Engineer: The target is a DUF3828 domain-containing protein from Caulobacteraceae.

Target sequence: MRGRLILAIGAAMLLAGPAMAQPTVGPADPAAVVAELYKTPAPDPDPSIDDPPEAEGPELYAAGLRALLALDAGRDMNYLDFDWVSGGQDLPEYRDLKIVVLGKTTDTARVRVTFRNFGEARERLIDMVVEDGRWVIEDVYMKAPEKDWLSRRLVANPQD

Starting minibinder: MSELERLLEIFEEVYEEKYEEFESEMSEEEKEELEDFYEEVIDSAEEVEEEEGSFSADDLLDIIGEFAEEIENVLIGRIAFIIFQKVLFALFLQ

In silico complex, binder last:
């Protein structure tokens, strides 16, 4: 549900000078897509009722990554056995969250996310593209601490 | 042929294919940056084999992926990522 704003690179640089000035412009903003991933819901007292990820709304992932996620979900034993967003298996506790757009064209963007989760420093580089007029996640480099690409984790057996 | 040579042939073939595909979209400075990426992957792969006595597909993907994520130029970073994915699929998806 995101689009691209290449013409505003100069203006976006001015508007992005204060990085906190990335308000929700609507679904056309890659930083807003990423920020939604890191909105930790208030601890849900009934996590057993697993609603679809409504915070993600329309399709979150590019078609290629979505297919890899489905491939892995269909395995007898998933290769991805943690939440790539937080890097953990428990409900996250994000601190010091920073979301920075490193670069953007009309139809691609790279977004850096840094945070602490339960005191552990974590970093994601999220590569995004426009599909069907929406910014979606094409892949993620889980730079710290995993040093692994999400796509690679989904296709290469981690036990090897 | 050694495993290093086999793996680097795969990387080189993908690299050359993508270089040609994107050549008209790159400035001369951007071409140099992509060429530097190529050379760093080759050099690092050779260093890993020398230091560890072996070289694997996982080593290659680690190297490509680490250099690809370090690229700040958006176009070149995207090309390096495409190279990473195509190599990944050649090695792990048939």
């Amino acid at each position: 549900m995101r689009g691209r704003l290449i013409l505003a690179i100069g203006a976006a640089m001015l508007l992005a000078g204060p990085a906190m000035a990335q308000p929700t412009v609507g679904p056309a903003d890659p930083a807003a897509v990423v920020a939604e991933l890191y909105k930790t819901p208030a601890p849900d007292p009934d996590p057993s009722i697993d609603d679809p990820p409504e915070a993600e709304g329309p399709e979150l992932y590019a078609a290629g990554l979505r297919a890899l996620l489905a491939l892995d979900a269909g395995r007898d034993m998933n290769y991805l056995d943690f939440d790539w967003v937080s890097g953990g298996q428990d409900l996250p506790e994000y601190r010091d969250l920073k979301i920075v757009v490193l670069g953007k064209t009309t139809d691609t963007a790279r977004v850096r996310v840094t945070f602490r989760n339960f005191g552990e420093a974590r970093e994601r580089l999220i590569d995004m593209v426009v599909e069907d007029g929406r910014w979606v996640i094409e892949d993620v480099y889980m730079k710290a601490p995993e040093k692994d690409w999400l796509s690679r984790r989904l296709v290469a057996n981690p036990q090897d | 042929m050694s495993e290093l040579e086999r793996l680097l042939e795969i990387f080189e073939e993908v690299y050359e294919e993508k270089y040609e595909e994107f050549e008209s979209e790159m400035s001369e400075e951007e071409k140099e940056e992509l060429e530097d990426f190529y050379e760093e992957v080759i050099d690092s792969a050779e260093e890993v084999e020398e230091e560890e006595g072996s070289f694997s597909a996982d080593d290659l993907l680690d190297i490509i992926g680490e250099f690809a994520e370090e690229i700040e130029n958006v176009l070149i970073g995207r090309i390096a990522f495409i190279i990473f994915q195509k190599v990944l699929f050649a090695l792990f998806l048939q």

All structures and outcomes here are computed predictions, with no experimental test behind them.

What does the binder variant L61D+F81K do?

Analyst: Binder L61 rests against target R152, and F81 against target E138, D139 and W149. The pair is predicted to destabilize the complex, so the starting design remains the reference. No reliable pose emerges. Trading two hydrophobic side chains for charges may cost too much packing, even with opposite charges nearby.

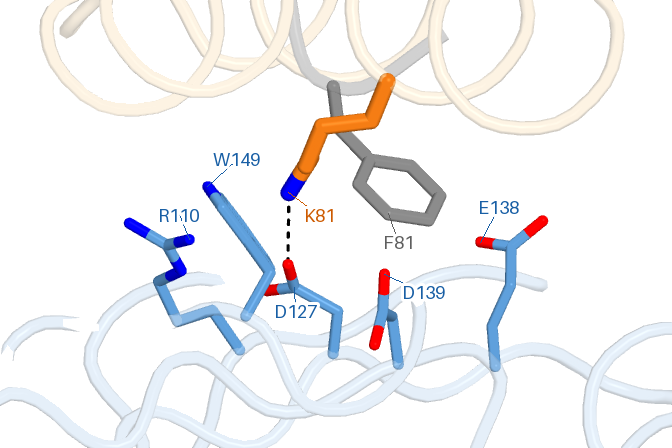
F81K near target R110, D127, E138, D139 and W149, with the old side chain gray, the new one orange and target residues blue. Only one of the repeated predictions is pictured each time, with dashes for its possible hydrogen bonds; the text counts only contacts that most of the models share.

Engineer: What about Q85R+F92Y, on the binder's fourth helix?

Analyst: Q85 only grazes target E138, D139 and S151, while F92 lies against target A156. Predicted binding is much stronger, and this becomes the reference. R85 packs against all three neighbours and forms salt bridges with both acids; Y92 keeps the A156 contact. A long, positive side chain reaching an acidic patch is the likely explanation, though neither swap is tested alone.

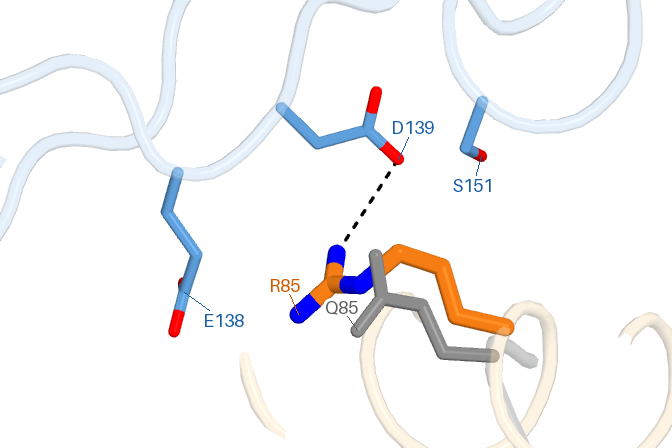
Q85R beside target E138, D139 and S151.

Engineer: And D58S+A68V+E69A, on the third helix?

Analyst: D58 has a salt bridge with target R152, and A68 has no steady partner. E69 touches target Y141 and pairs with K143. The trio is expected to help, and all three swaps carry forward. S58 hydrogen-bonds to R152, V68 packs against W149, and A69 stays on Y141. Backbone hydrogen bonds link V68 and A69 to target R110, and binder G65 to W149. A closer-fitting helix may outweigh the two lost salt bridges.

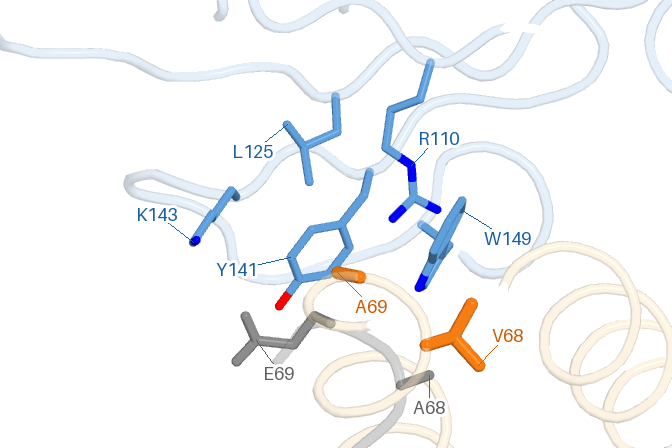
E69A and A68V with target R110, L125, Y141, K143 and W149.

Engineer: How does A69L+F81A+R85N fare?

Analyst: A69 meets target R110 and Y141, and F81 covers E138, D139 and W149. R85 engages the target's E138 backbone, D139 and S151. Predicted binding is far weaker, and the pose shifts. L69 reaches W149 but loses the R110 bond, A81 has no lasting contact, and N85 only hydrogen-bonds to S151. Withdrawing two side chains from the acidic patch probably contributes.

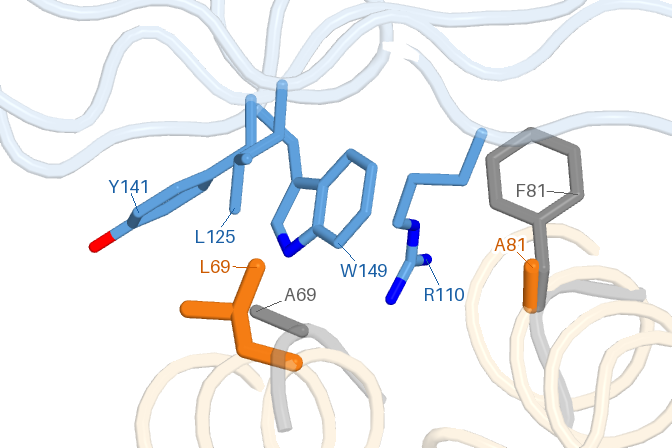
A69L and F81A near target R110, Y141 and W149, with the old binder laid onto the new pose.

Engineer: What happens with D62E+F84M?

Analyst: D62 forms a salt bridge with target R152, and F84 leans on target W149. Predicted binding is essentially unchanged, so the reference stays. E62 hardly reaches R152, while M84 keeps the tryptophan contact. The salt bridge seems dispensable here, and a flexible hydrophobic chain can apparently replace the ring.

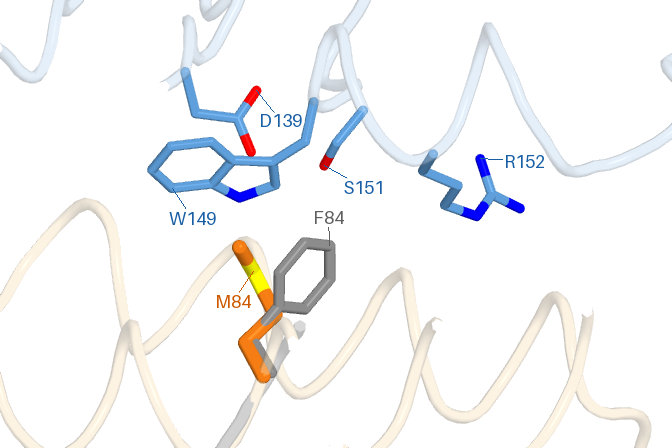
F84M with target D139, W149, S151 and R152.

Engineer: And A69M+F84L+F89Y?

Analyst: A69 contacts target R110 and Y141, F84 target W149, and F89 target L68. This combination is expected to hurt. L84 and Y89 keep their partners, and M69 packs against Y141 and K143. However, binder residues 58, 65, 68 and 69 lose their backbone hydrogen bonds to the target. As with leucine, extra bulk at 69 may keep the helix from settling closely.

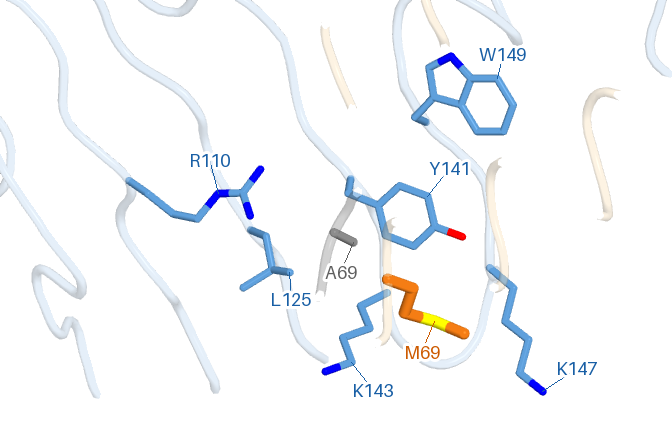
A69M among target R110, L125, Y141, K143 and W149.

Engineer: What does L61Y+E66F do?

Analyst: L61 lies along target R152, and E66 just brushes target Y141. The complex is predicted to be sharply destabilized. Y61 keeps R152 and adds a hydrogen bond to S151, but F66 finds no steady partner. Binder S58 loses its backbone bond to R152, and R85 its packing on S151. The tyrosine may crowd this corner.

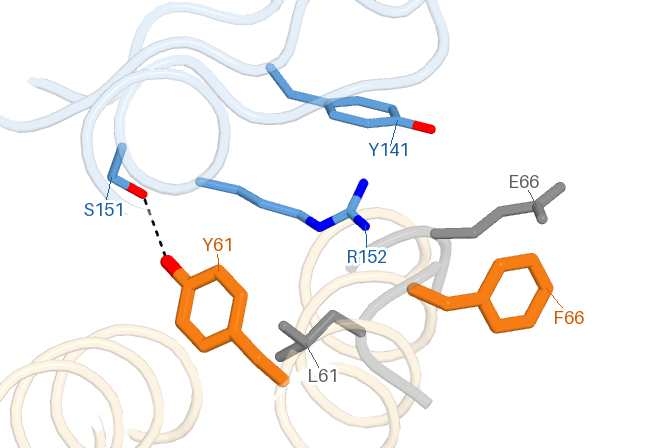
L61Y and E66F with target Y141, S151 and R152.

Engineer: How about D62E+V68T?

Analyst: D62 pairs with target R152. Binder V68 touches target W149 and has a backbone bond to R110. The expected effect is neutral, and the reference is kept. Similar in shape to valine, T68 preserves both contacts, suggesting that shape matters more than polarity here. E62 again lets the salt bridge go.

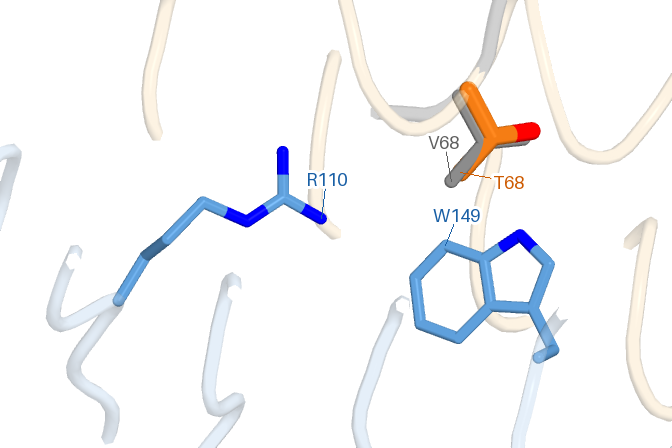
V68T beside target R110 and W149.

Engineer: And R78Y+F84L+L93M?

Analyst: R78 packs against target T108 and forms a salt bridge with E138. F84 touches target W149, and L93, just past the fourth helix, touches V155. Predicted binding weakens greatly, and the binder shifts. Y78 keeps T108 but cannot supply the charge, L84 stays on W149, and M93 moves to target L68. The lost salt bridge is a plausible cause, though leucine at 84 has now featured in two weaker predictions.

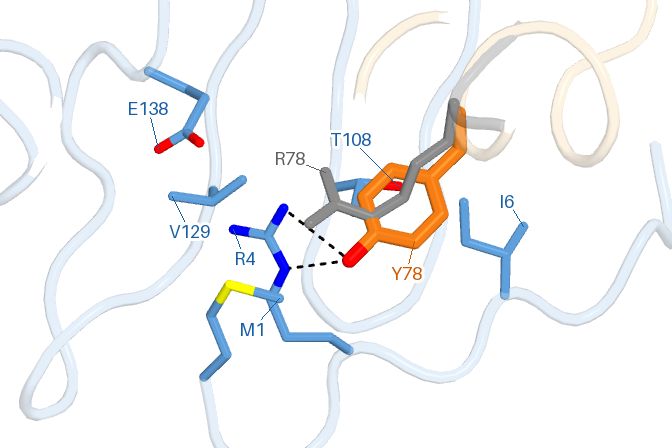
R78Y with target T108, V129 and E138.

Engineer: What comes of L88D+L93R?

Analyst: L88 nestles against target S151, R152 and V155, and L93 also touches V155. These swaps are expected to hurt badly. D88 makes only glancing contact, R93 has nothing steady, and binder F89 leaves target L68. Charges probably suit this largely hydrophobic patch poorly, despite the nearby arginine.

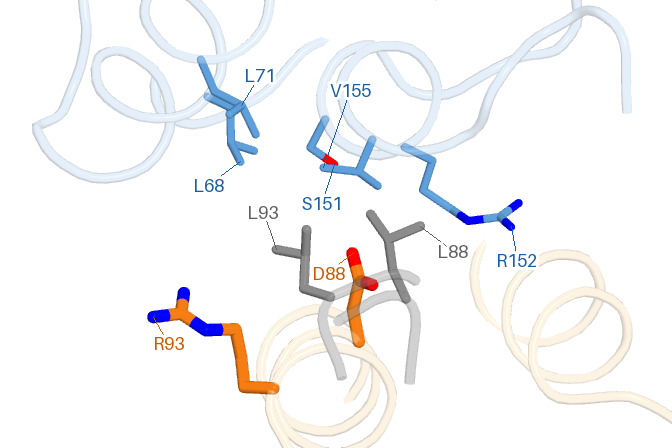
L88D and L93R near target L68, L71, S151, R152 and V155.

Engineer: What about I71V+L88F+F89M?

Analyst: Binder I71, in the loop between the contacting helices, skims target R110. L88 sits against target S151, R152 and V155, and F89 against target L68. Predicted binding is much weaker. V71 still only skims R110. F88 gains target L68 but gives up R152, and M89 drifts to a faint contact with G64. Hydrophobicity alone appears insufficient without the matching shape.

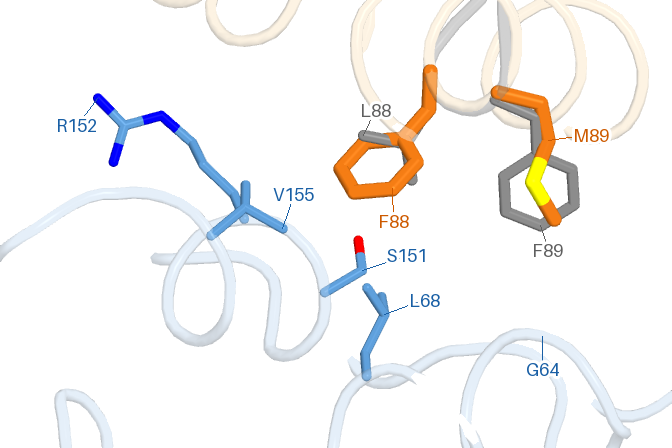
L88F and F89M near target G64, L68, S151, R152 and V155, with the old binder laid onto the new pose.

Engineer: And V68L+L88V?

Analyst: Binder V68 contacts target R110 and W149, while L88 spans S151, R152 and V155. The pair is predicted to destabilize the complex severely. The new leucine keeps W149 but loses the R110 bond, V88 reaches only V155, and binder F81 comes off W149. Valine seems too short at 88, and leucine may be too long at 68.

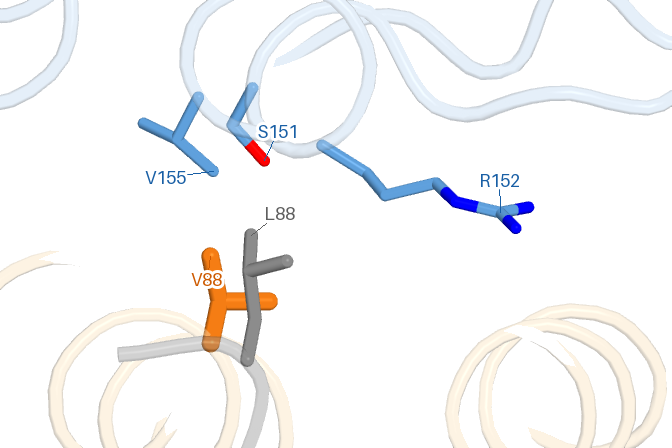
L88V beside target S151, R152 and V155.

Engineer: How does R78M+Y92V do?

Analyst: R78 holds target T108 and E138, and Y92 covers target V155 and A156. Predicted binding is far weaker, with no trustworthy pose from which to read contacts. Methionine, like tyrosine, removes the charge at 78, and valine offers less surface at 92. Either could matter.

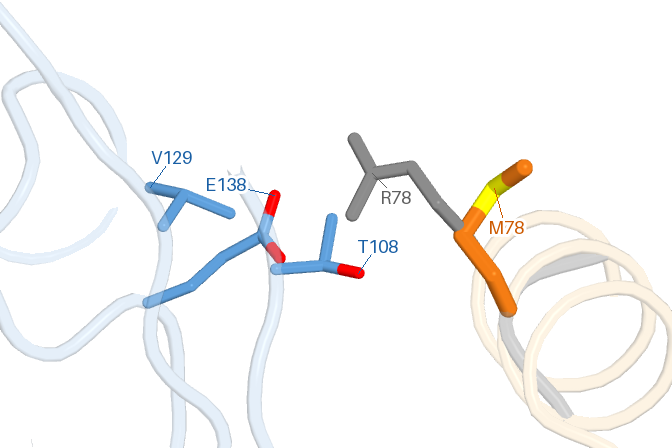
R78M near target T108, V129 and E138, with the variant laid onto the earlier design's pose.

Engineer: What about G65E+F81R?

Analyst: G65 has a backbone bond to target W149, and F81 packs against E138, D139 and W149. Predicted binding is about level, so neither swap is kept. Both new residues touch W149. E65 forms a salt bridge with target R152 but sits near the negative D148, and R81 pairs with target D127 but sits near the positive R110. Repulsion and lost backbone bonds may cancel the gains.

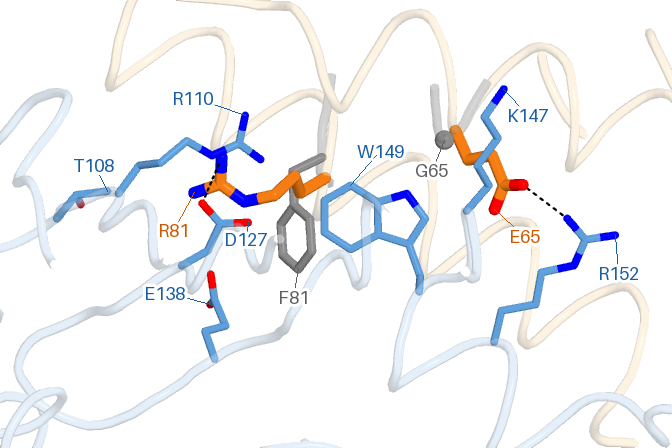
F81R and G65E with target R110, D127, E138, W149 and R152.

Engineer: And F81N+F84M?

Analyst: F81 lies over target E138, D139 and W149, with F84 also on W149. This variant is predicted to stabilize the complex and becomes the reference. N81 hydrogen-bonds to D139, which R85 releases, and M84 keeps W149. Binder I71 gains a backbone bond to target R110, and V74 moves from T105 to T108 and A109. Since F84M made little difference alongside D62E, asparagine is the likelier contributor, perhaps by offering the acid a compact, uncharged partner.

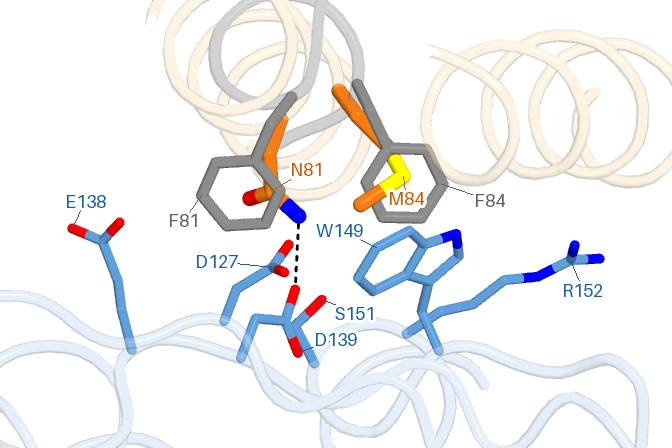
F81N and F84M with target D127, E138, D139, W149 and R152.

Engineer: Which design comes out best overall?

Analyst: The one carrying D58S+A68V+E69A+F81N+F84M+Q85R+F92Y. Its predicted binding is far stronger than the starting design's, with a confidently modelled interface.

Final sequence: MSELERLLEIFEEVYEEKYEEFESEMSEEEKEELEDFYEEVIDSAEEVEEEEGSFSASDLLDIIGEFVAEIENVLIGRIANIIMRKVLFALYLQ

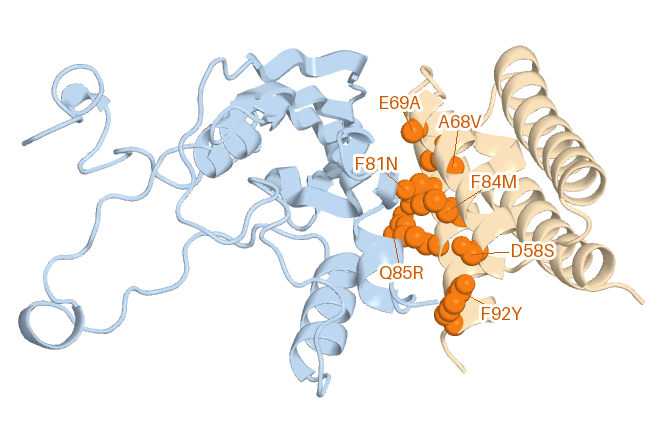
The whole final complex, with the target pale blue, the binder pale orange and side chains that differ from the start as orange spheres.

Engineer: What does this target want from a binder?

Analyst: At the target's acidic E138 and D139, the predictions favor arginines at binder positions 78 and 85, with asparagine donating a hydrogen bond from 81. Around target L68, V155 and A156, they favor leucine at 88, aromatic rings at 89 and 92, and leucine at 93.

Target W149 takes methionine or phenylalanine at binder 84 and valine or threonine at 68. Alanine at 69 appears to allow backbone bonding to target R110, while serine at 58 and leucine at 61 suit target R152.

The predictions argue against bulk at 69, losing the charge at 78, charging the hydrophobic patch, and resizing leucine at 61 or 88. Because swaps come in groups, each preference is an inference, the most consistent being to keep L88.